# Designing a minibinder against a methyltransferase

The target was a methyltransferase from Acidimicrobiales, or possibly one domain of it.

Target sequence: MTATLATDRGVFSAGQVDTGSRLLLISGPPPVVGDRVIVDVGAGYGPIAVTLAKKNPGATIWAVEVNPRARQLCERNAIALGLTNVRVVTPEEFPENLTVDRIWSNPPIRIGKAPLRELLSSWLTRLAPAGSAHLVVQKNLGADSLAKWLIAEGYGVERRAAQKGFRILDVKPKAEL

Starting binder sequence: MPYQTKNYIDFLDVDKDGKYKILRLKIHPKTGNVSEESEREISKEEFERLYESGKLPIMSMKD

Modelled complex:
Amino acid sequence: MTATLATDRGVFSAGQVDTGSRLLLISGPPPVVGDRVIVDVGAGYGPIAVTLAKKNPGATIWAVEVNPRARQLCERNAIALGLTNVRVVTPEEFPENLTVDRIWSNPPIRIGKAPLRELLSSWLTRLAPAGSAHLVVQKNLGADSLAKWLIAEGYGVERRAAQKGFRILDVKPKAEL
Amino acid sequence: MPYQTKNYIDFLDVDKDGKYKILRLKIHPKTGNVSEESEREISKEEFERLYESGKLPIMSMKD
């Protein structure tokens, strides 16, 4: 199903470089001193998660991924880098009441508009008041529509970057009443 | 020879044309900002050797 089958056998399928994840890493915000809980939603092989772990040695990076082969490779990537602050989990394994300081995501646009909005809401509601989320979304796959929807829901949304058909969105928690 | 350092991460990568590469990201020590330091092509044999060593992470996943 995923490219992870090919990597386990030393075979890599030709395919697109993950431009979204690379752009998010380069254009995303610097570390915030004091952050303890950082989540990579839809971590895949974990390039975002392991880079965040290296940037934030005092934080725990939760790499959340539904695909079991991808989780295995994400764990392998963390091990390759000697990282001890990466926790690779399913969504169900993430602690329900754990407050999140930062979310980084190249979210799974392919699941459809409504499921994507539900997924993002389930994570954004966990942000601490001073927390933020940083999303990379293709322009042609609804980045503007997503931003408008988040604003309508009460989140602060700013475009951090626009490059190569991608938008990087900074999302702040809903304002207090 | 690719290696992991305090300020760098070397990733194994396979591009859309099937070329085997090492992508080096730099983490700037003062700011924590990330930049692409280099991207260099390597042979399939070297890629497989590095992959089997378990010492380099993989950057790309095909959707």

All structures and binding effects described here, however plausible, were predicted by computation and not measured.

## The strands and the helix

The first candidate combined the binder mutations Lys6Arg and Phe11Tyr. Lys6, in a loop, grazed target Lys54, while Phe11, on the first strand, rested against target Pro47 and Val50. The candidate ranked far worse than its parent, the starting design, and had no reliable bound structure. Tyrosine's added hydroxyl may have been costly to bury against this nonpolar patch.

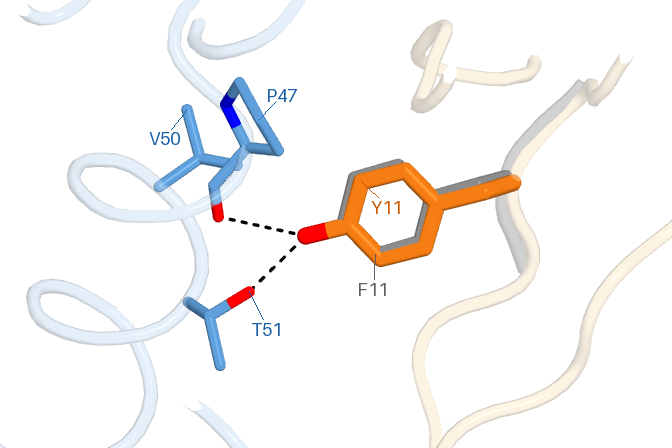
Binder Phe11Tyr, with the old side chain gray, the new one orange, and target Pro47, Val50 and Thr51 blue. These views use one predicted model apiece and draw its polar contacts as dashes; the discussion ignores those that don't recur across predictions.

Next came Lys16Arg with Glu36Asn. Loop residue Lys16 brushed target Gly15 and Val17; Glu36, on the third strand, formed a salt bridge with target Arg22 and lay against target Ile26. The ranking hardly moved, and the parent stayed. Arg16 skimmed target Gln16, and Asn36 kept only faint contacts, suggesting that this salt bridge was dispensable.

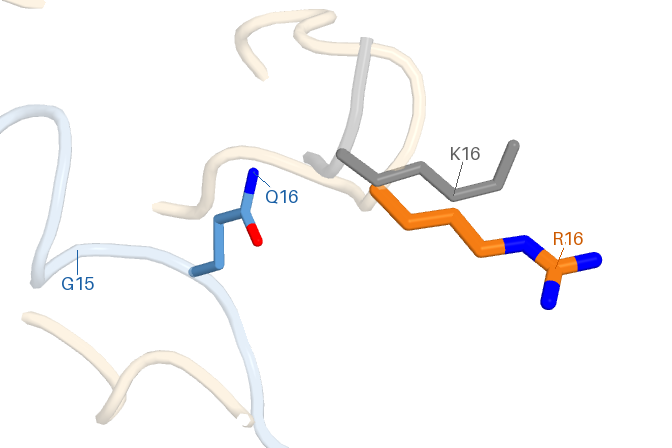
Binder Lys16Arg near target Gly15 and Gln16.

Phe11Ala removed the ring facing target Pro47 and Val50, while Glu39Leu removed a third-strand salt bridge to target Arg22. This pair ranked far worse. No trustworthy binding pose emerged, and lost packing, lost charge pairing or both could have been responsible.

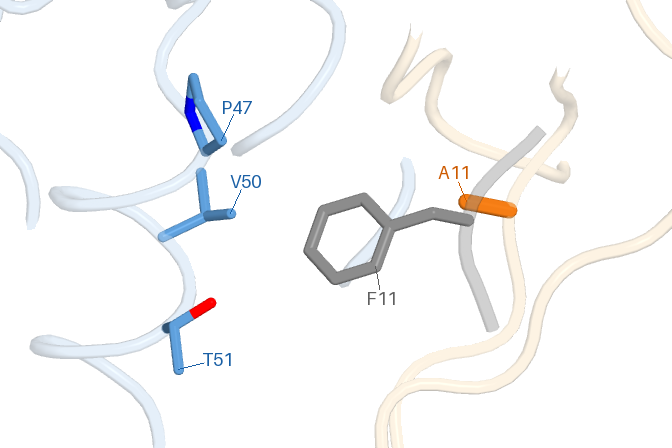
Binder Phe11Ala with target Pro47, Val50 and Thr51.

Glu52Ser, in the helix, and Leu56Arg, in the following loop, replaced residues that only brushed target Arg76 and Ala80, respectively. The modelled interface was about as good as before, and neither mutation was kept. Both contacts remained marginal, which probably explained the tolerance.

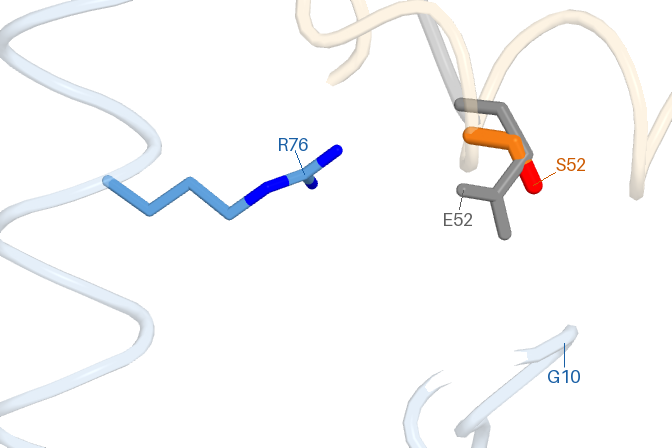
Binder Glu52Ser with target Gly10 and Arg76.

Asp13Asn and Glu36Gln turned two acids into amides. Asp13, on the first strand, had lightly touched target Val17 and Arg22; Glu36 had paired with that arginine and contacted target Ile26. The modelled interface improved, and this candidate became the parent. Asn13 hydrogen-bonded to target Asp18, and Gln36 to target Arg22. Binder Val34 gained target Ile26, and binder Met59 traded target Arg22 for Asp18. Removing a negative charge near target Asp18 may have helped, while glutamine apparently reached farther than asparagine had at position 36. Neither mutation was tested alone.

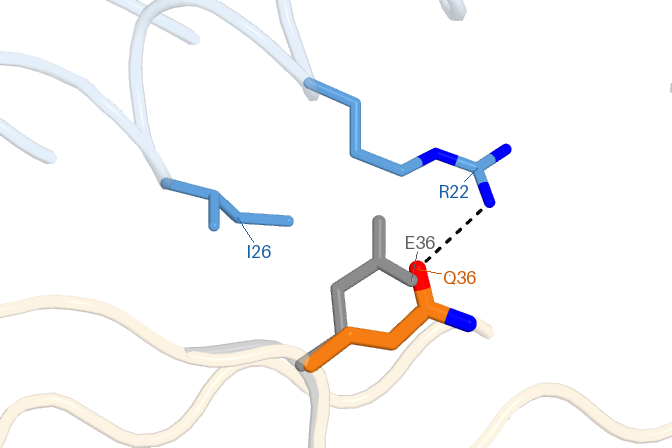
Binder Glu36Gln beside target Arg22 and Ile26.

## The terminal loops and the first strand

Pro57Leu and Ser60Tyr altered the C-terminal loop, where Pro57 sat against target Asn77 and Leu81, and Ser60 grazed target Asp18 and Tyr45. The candidate ranked worse than the new parent. Leu57 retained proline's partners and Tyr60 met target Ser13 and Ala14, but the binder shifted. Its strands gained contacts with target Gln16 and Val17, while interactions with target Val50, Phe12 and Arg76 were lost. Removing proline's rigidity or adding a bulky ring may have caused this unfavorable exchange.

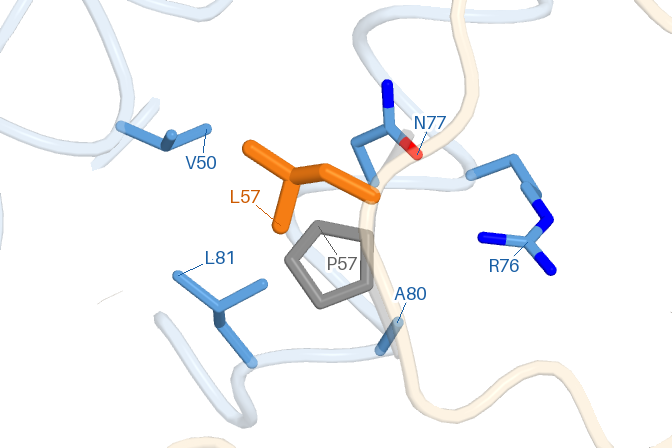
Binder Pro57Leu among target Val50, Arg76, Asn77, Ala80 and Leu81.

Glu52Lys was paired with Met61Glu. Glu52 had no stable target partner, whereas loop residue Met61 nestled against target Val11, Tyr45 and Leu73. The modelled interface deteriorated. Glu61 contacted target Ala14 and Leu73, and binder Phe47 left target Phe12. A carboxylate was probably a poor substitute for methionine on that largely nonpolar surface.

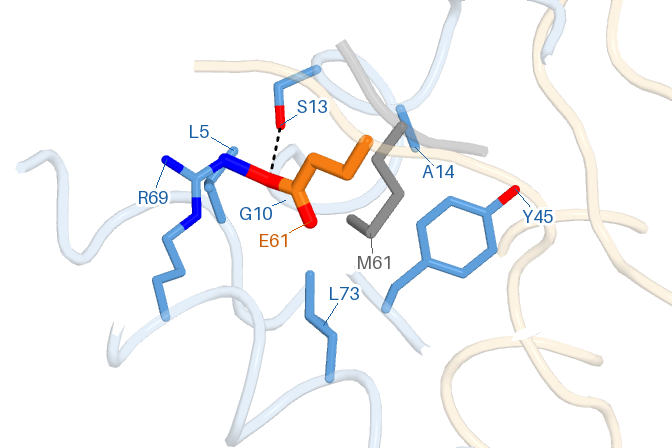
Binder Met61Glu with target residues including Ala14, Tyr45 and Leu73.

Gln4Trp and Ile58Glu changed both terminal loops. Gln4 had leaned on target Leu81, and Ile58 had made a backbone hydrogen bond with target Asn77. The result ranked far worse. Trp4 met target Lys54, Glu58 found no lasting partner, and the binder moved, also losing backbone hydrogen bonds with target Lys54 and Arg76. Either the large ring or the new charge could have dislodged it.

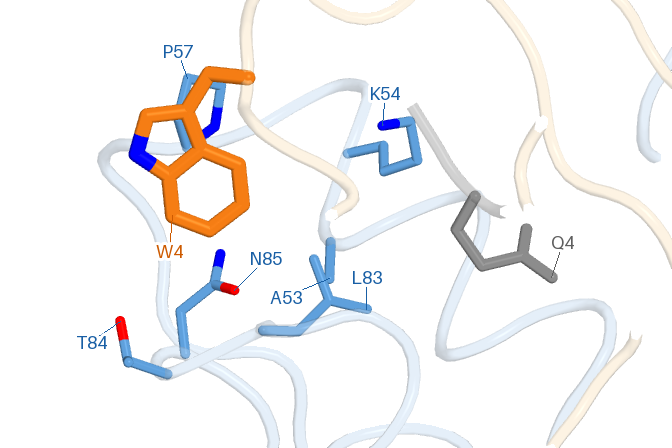
Binder Gln4Trp near target Ala53, Lys54 and Leu83, with the old binder overlaid on the new pose.

Ile58Leu then accompanied Met61Glu, changing the residue bonded to target Asn77 and the one lying on target Val11, Tyr45 and Leu73. This candidate ranked worse. Leu58 preserved the backbone bond and touched target Tyr45, but Glu61 left methionine's patch for target Gln16. Its presence in two poorer candidates made Glu61 the likelier cause.

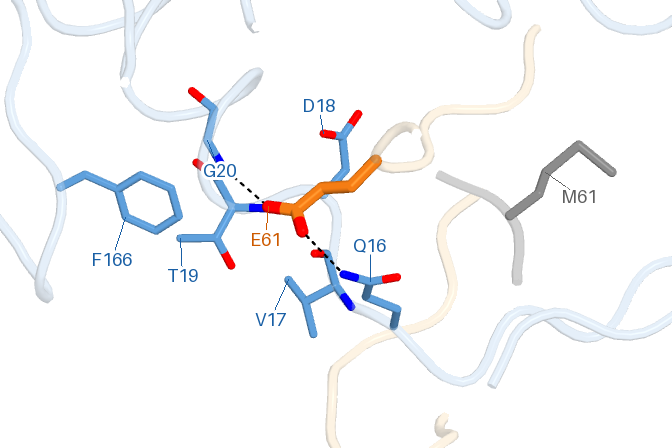
Binder Met61Glu near target Gln16, Val17 and Asp18, with the old binder overlaid on the new pose.

Phe11Tyr returned alongside Asp63Asn. Phe11 still covered target Pro47 and Val50, and terminal Asp63 just reached target Arg110. The candidate ranked far worse and could not be placed reliably on the target. Every replacement of Phe11 had ended this way despite different accompanying mutations, strongly suggesting that the patch needed a ring without a polar tip.

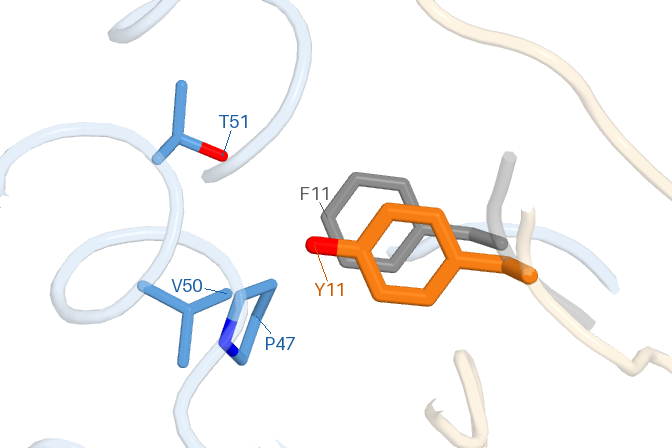
Binder Phe11Tyr beside target Pro47, Val50 and Thr51.

## The second and third strands, helix and loops

Ile27Leu and Leu56Val exchanged similar hydrophobic residues. Ile27, on the second strand, had lain along target Lys54 and Lys55, while Leu56 had skimmed target Ala80. The candidate ranked better, and both mutations were carried forward. Leu27 contacted target Lys54, and Val56 formed a backbone hydrogen bond with target Arg76. Valine's branching may have favored a suitable loop shape, although Leu27 could also have contributed.

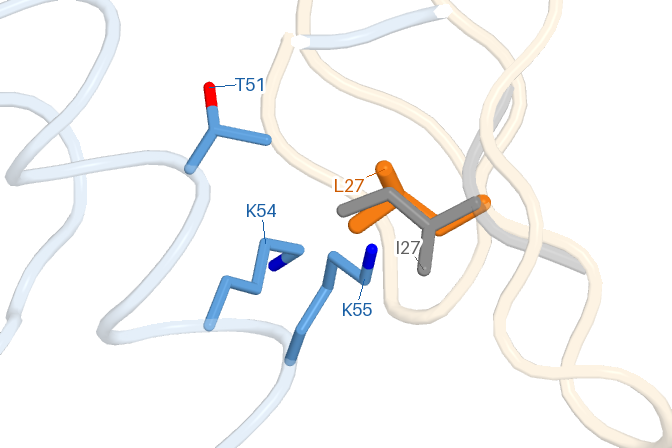
Binder Ile27Leu with target Thr51, Lys54 and Lys55.

Tyr20Lys changed a second-strand residue with no persistent target contact, and Ile58Tyr changed one that touched target Tyr45 and bonded to target Asn77. The modelled interface deteriorated sharply. Lys20 remained unengaged. Tyr58 kept the backbone bond but lay against target Val11 and Phe12, and binder Val56 lost its bond with target Arg76. The larger ring may have distorted the loop.

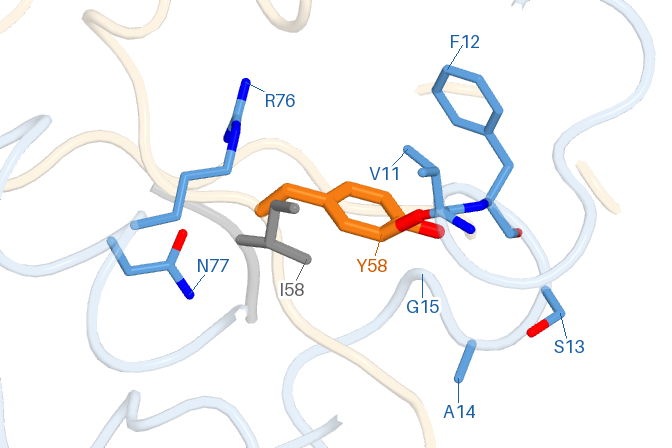
Binder Ile58Tyr with target residues including Val11, Phe12, Arg76 and Asn77.

Thr5His and Phe47Trp followed. Loop residue Thr5 had a backbone hydrogen bond with target Lys54, and helix residue Phe47 rested on target Phe12. The candidate ranked about level with the parent, which was retained. His5 kept the bond, consistent with little dependence on its side chain. Trp47 made no stable contact, so the aromatic packing there probably mattered little.

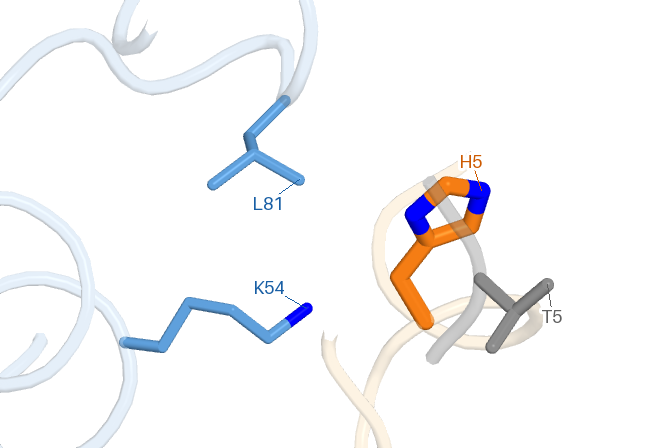
Binder Thr5His near target Lys54 and Leu81.

Glu52Lys was next combined with Met59Phe. Glu52 lacked a steady partner, and loop residue Met59 touched target Pro47. The modelled interface improved, giving a new parent with both mutations. Lys52 only grazed target Arg76, whereas Phe59 spread across target Asp18, Ser21, Arg22, Leu25 and Pro47; binder Val34 lost target Ile26. Fuller packing by the ring seemed the likelier explanation, although the charge reversal was never isolated.

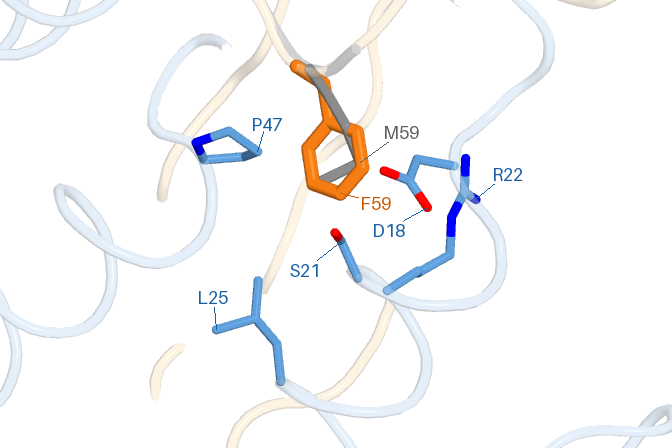
Binder Met59Phe among target Asp18, Ser21, Arg22, Leu25 and Pro47.

Val34Ala shortened a third-strand residue lying against target Leu25 and Lys55, while Leu50Met changed a helix residue that brushed target Arg76. The pair ranked far worse. Met50 stayed peripheral, Ala34 scarcely reached target Leu25 and Ile26, and the pose changed. Valine's bulk had probably helped seat the strand.

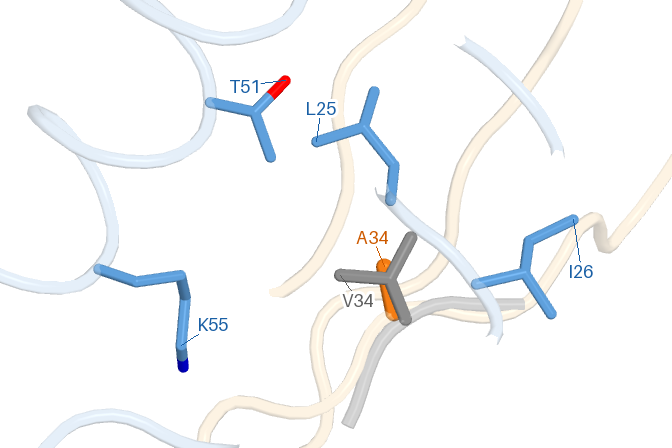
Binder Val34Ala with target Leu25, Ile26, Thr51 and Lys55.

Pro57Ile and Met61His replaced the proline on target Asn77 and Leu81 and the methionine on target Tyr45. The modelled interface deteriorated greatly. Ile57 added target Tyr45 to proline's partners, and His61 moved to target Gly15. The shifted binder gained hydrogen bonds with target Lys54 and Val17, but its Phe11 lost target Val50 and its Phe59 lost target Ser21 and Arg22. The new bonds apparently could not compensate for poorer seating of these rings.

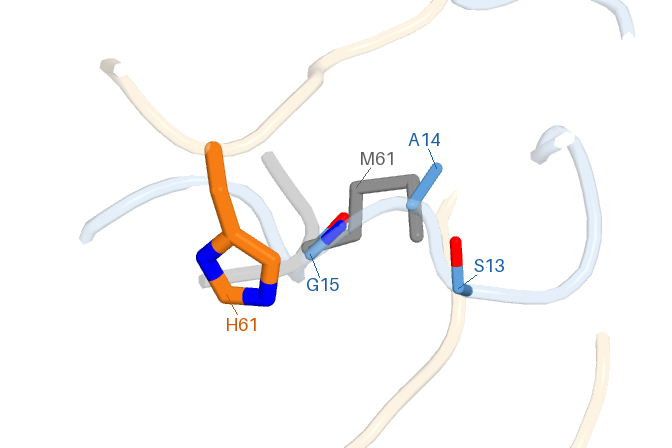
Binder Met61His near target Ser13, Ala14 and Gly15, with the old binder overlaid on the new pose.

## The whole interface

The best design carried Asp13Asn, Ile27Leu, Glu36Gln, Glu52Lys, Leu56Val and Met59Phe. It ranked far better than the start, and its interface was predicted with confidence.

Final binder sequence: MPYQTKNYIDFLNVDKDGKYKILRLKLHPKTGNVSQESEREISKEEFERLYKSGKVPIFSMKD

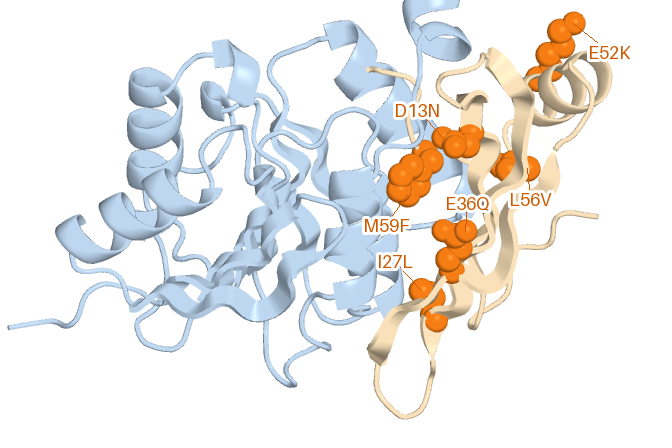
The final complex, with the target pale blue, the binder pale orange, and side chains differing from the start as orange spheres.

Because mutations came in pairs, preferences at single positions remained inferences. The predictions favored phenylalanine at binder position 11, against target Pro47 and Val50, and at 59, reaching target Ser21, Arg22 and Leu25. Binder Val34, Pro57, Ile58 and Met61 supplied further nonpolar packing. Neutral amides suited binder positions 13 and 36, near target Asp18 and Arg22, while binder Glu39 retained its salt bridge. Binder Leu27 and Val56 were favored together, with the C-terminal loop making backbone hydrogen bonds with target Arg76 and Asn77.

The changes to avoid, by these predictions, were shrinking or hydroxylating the binder's ring at 11, trimming its valine at 34, replacing its Pro57 or Ile58, and putting a charged or polar side chain at 61.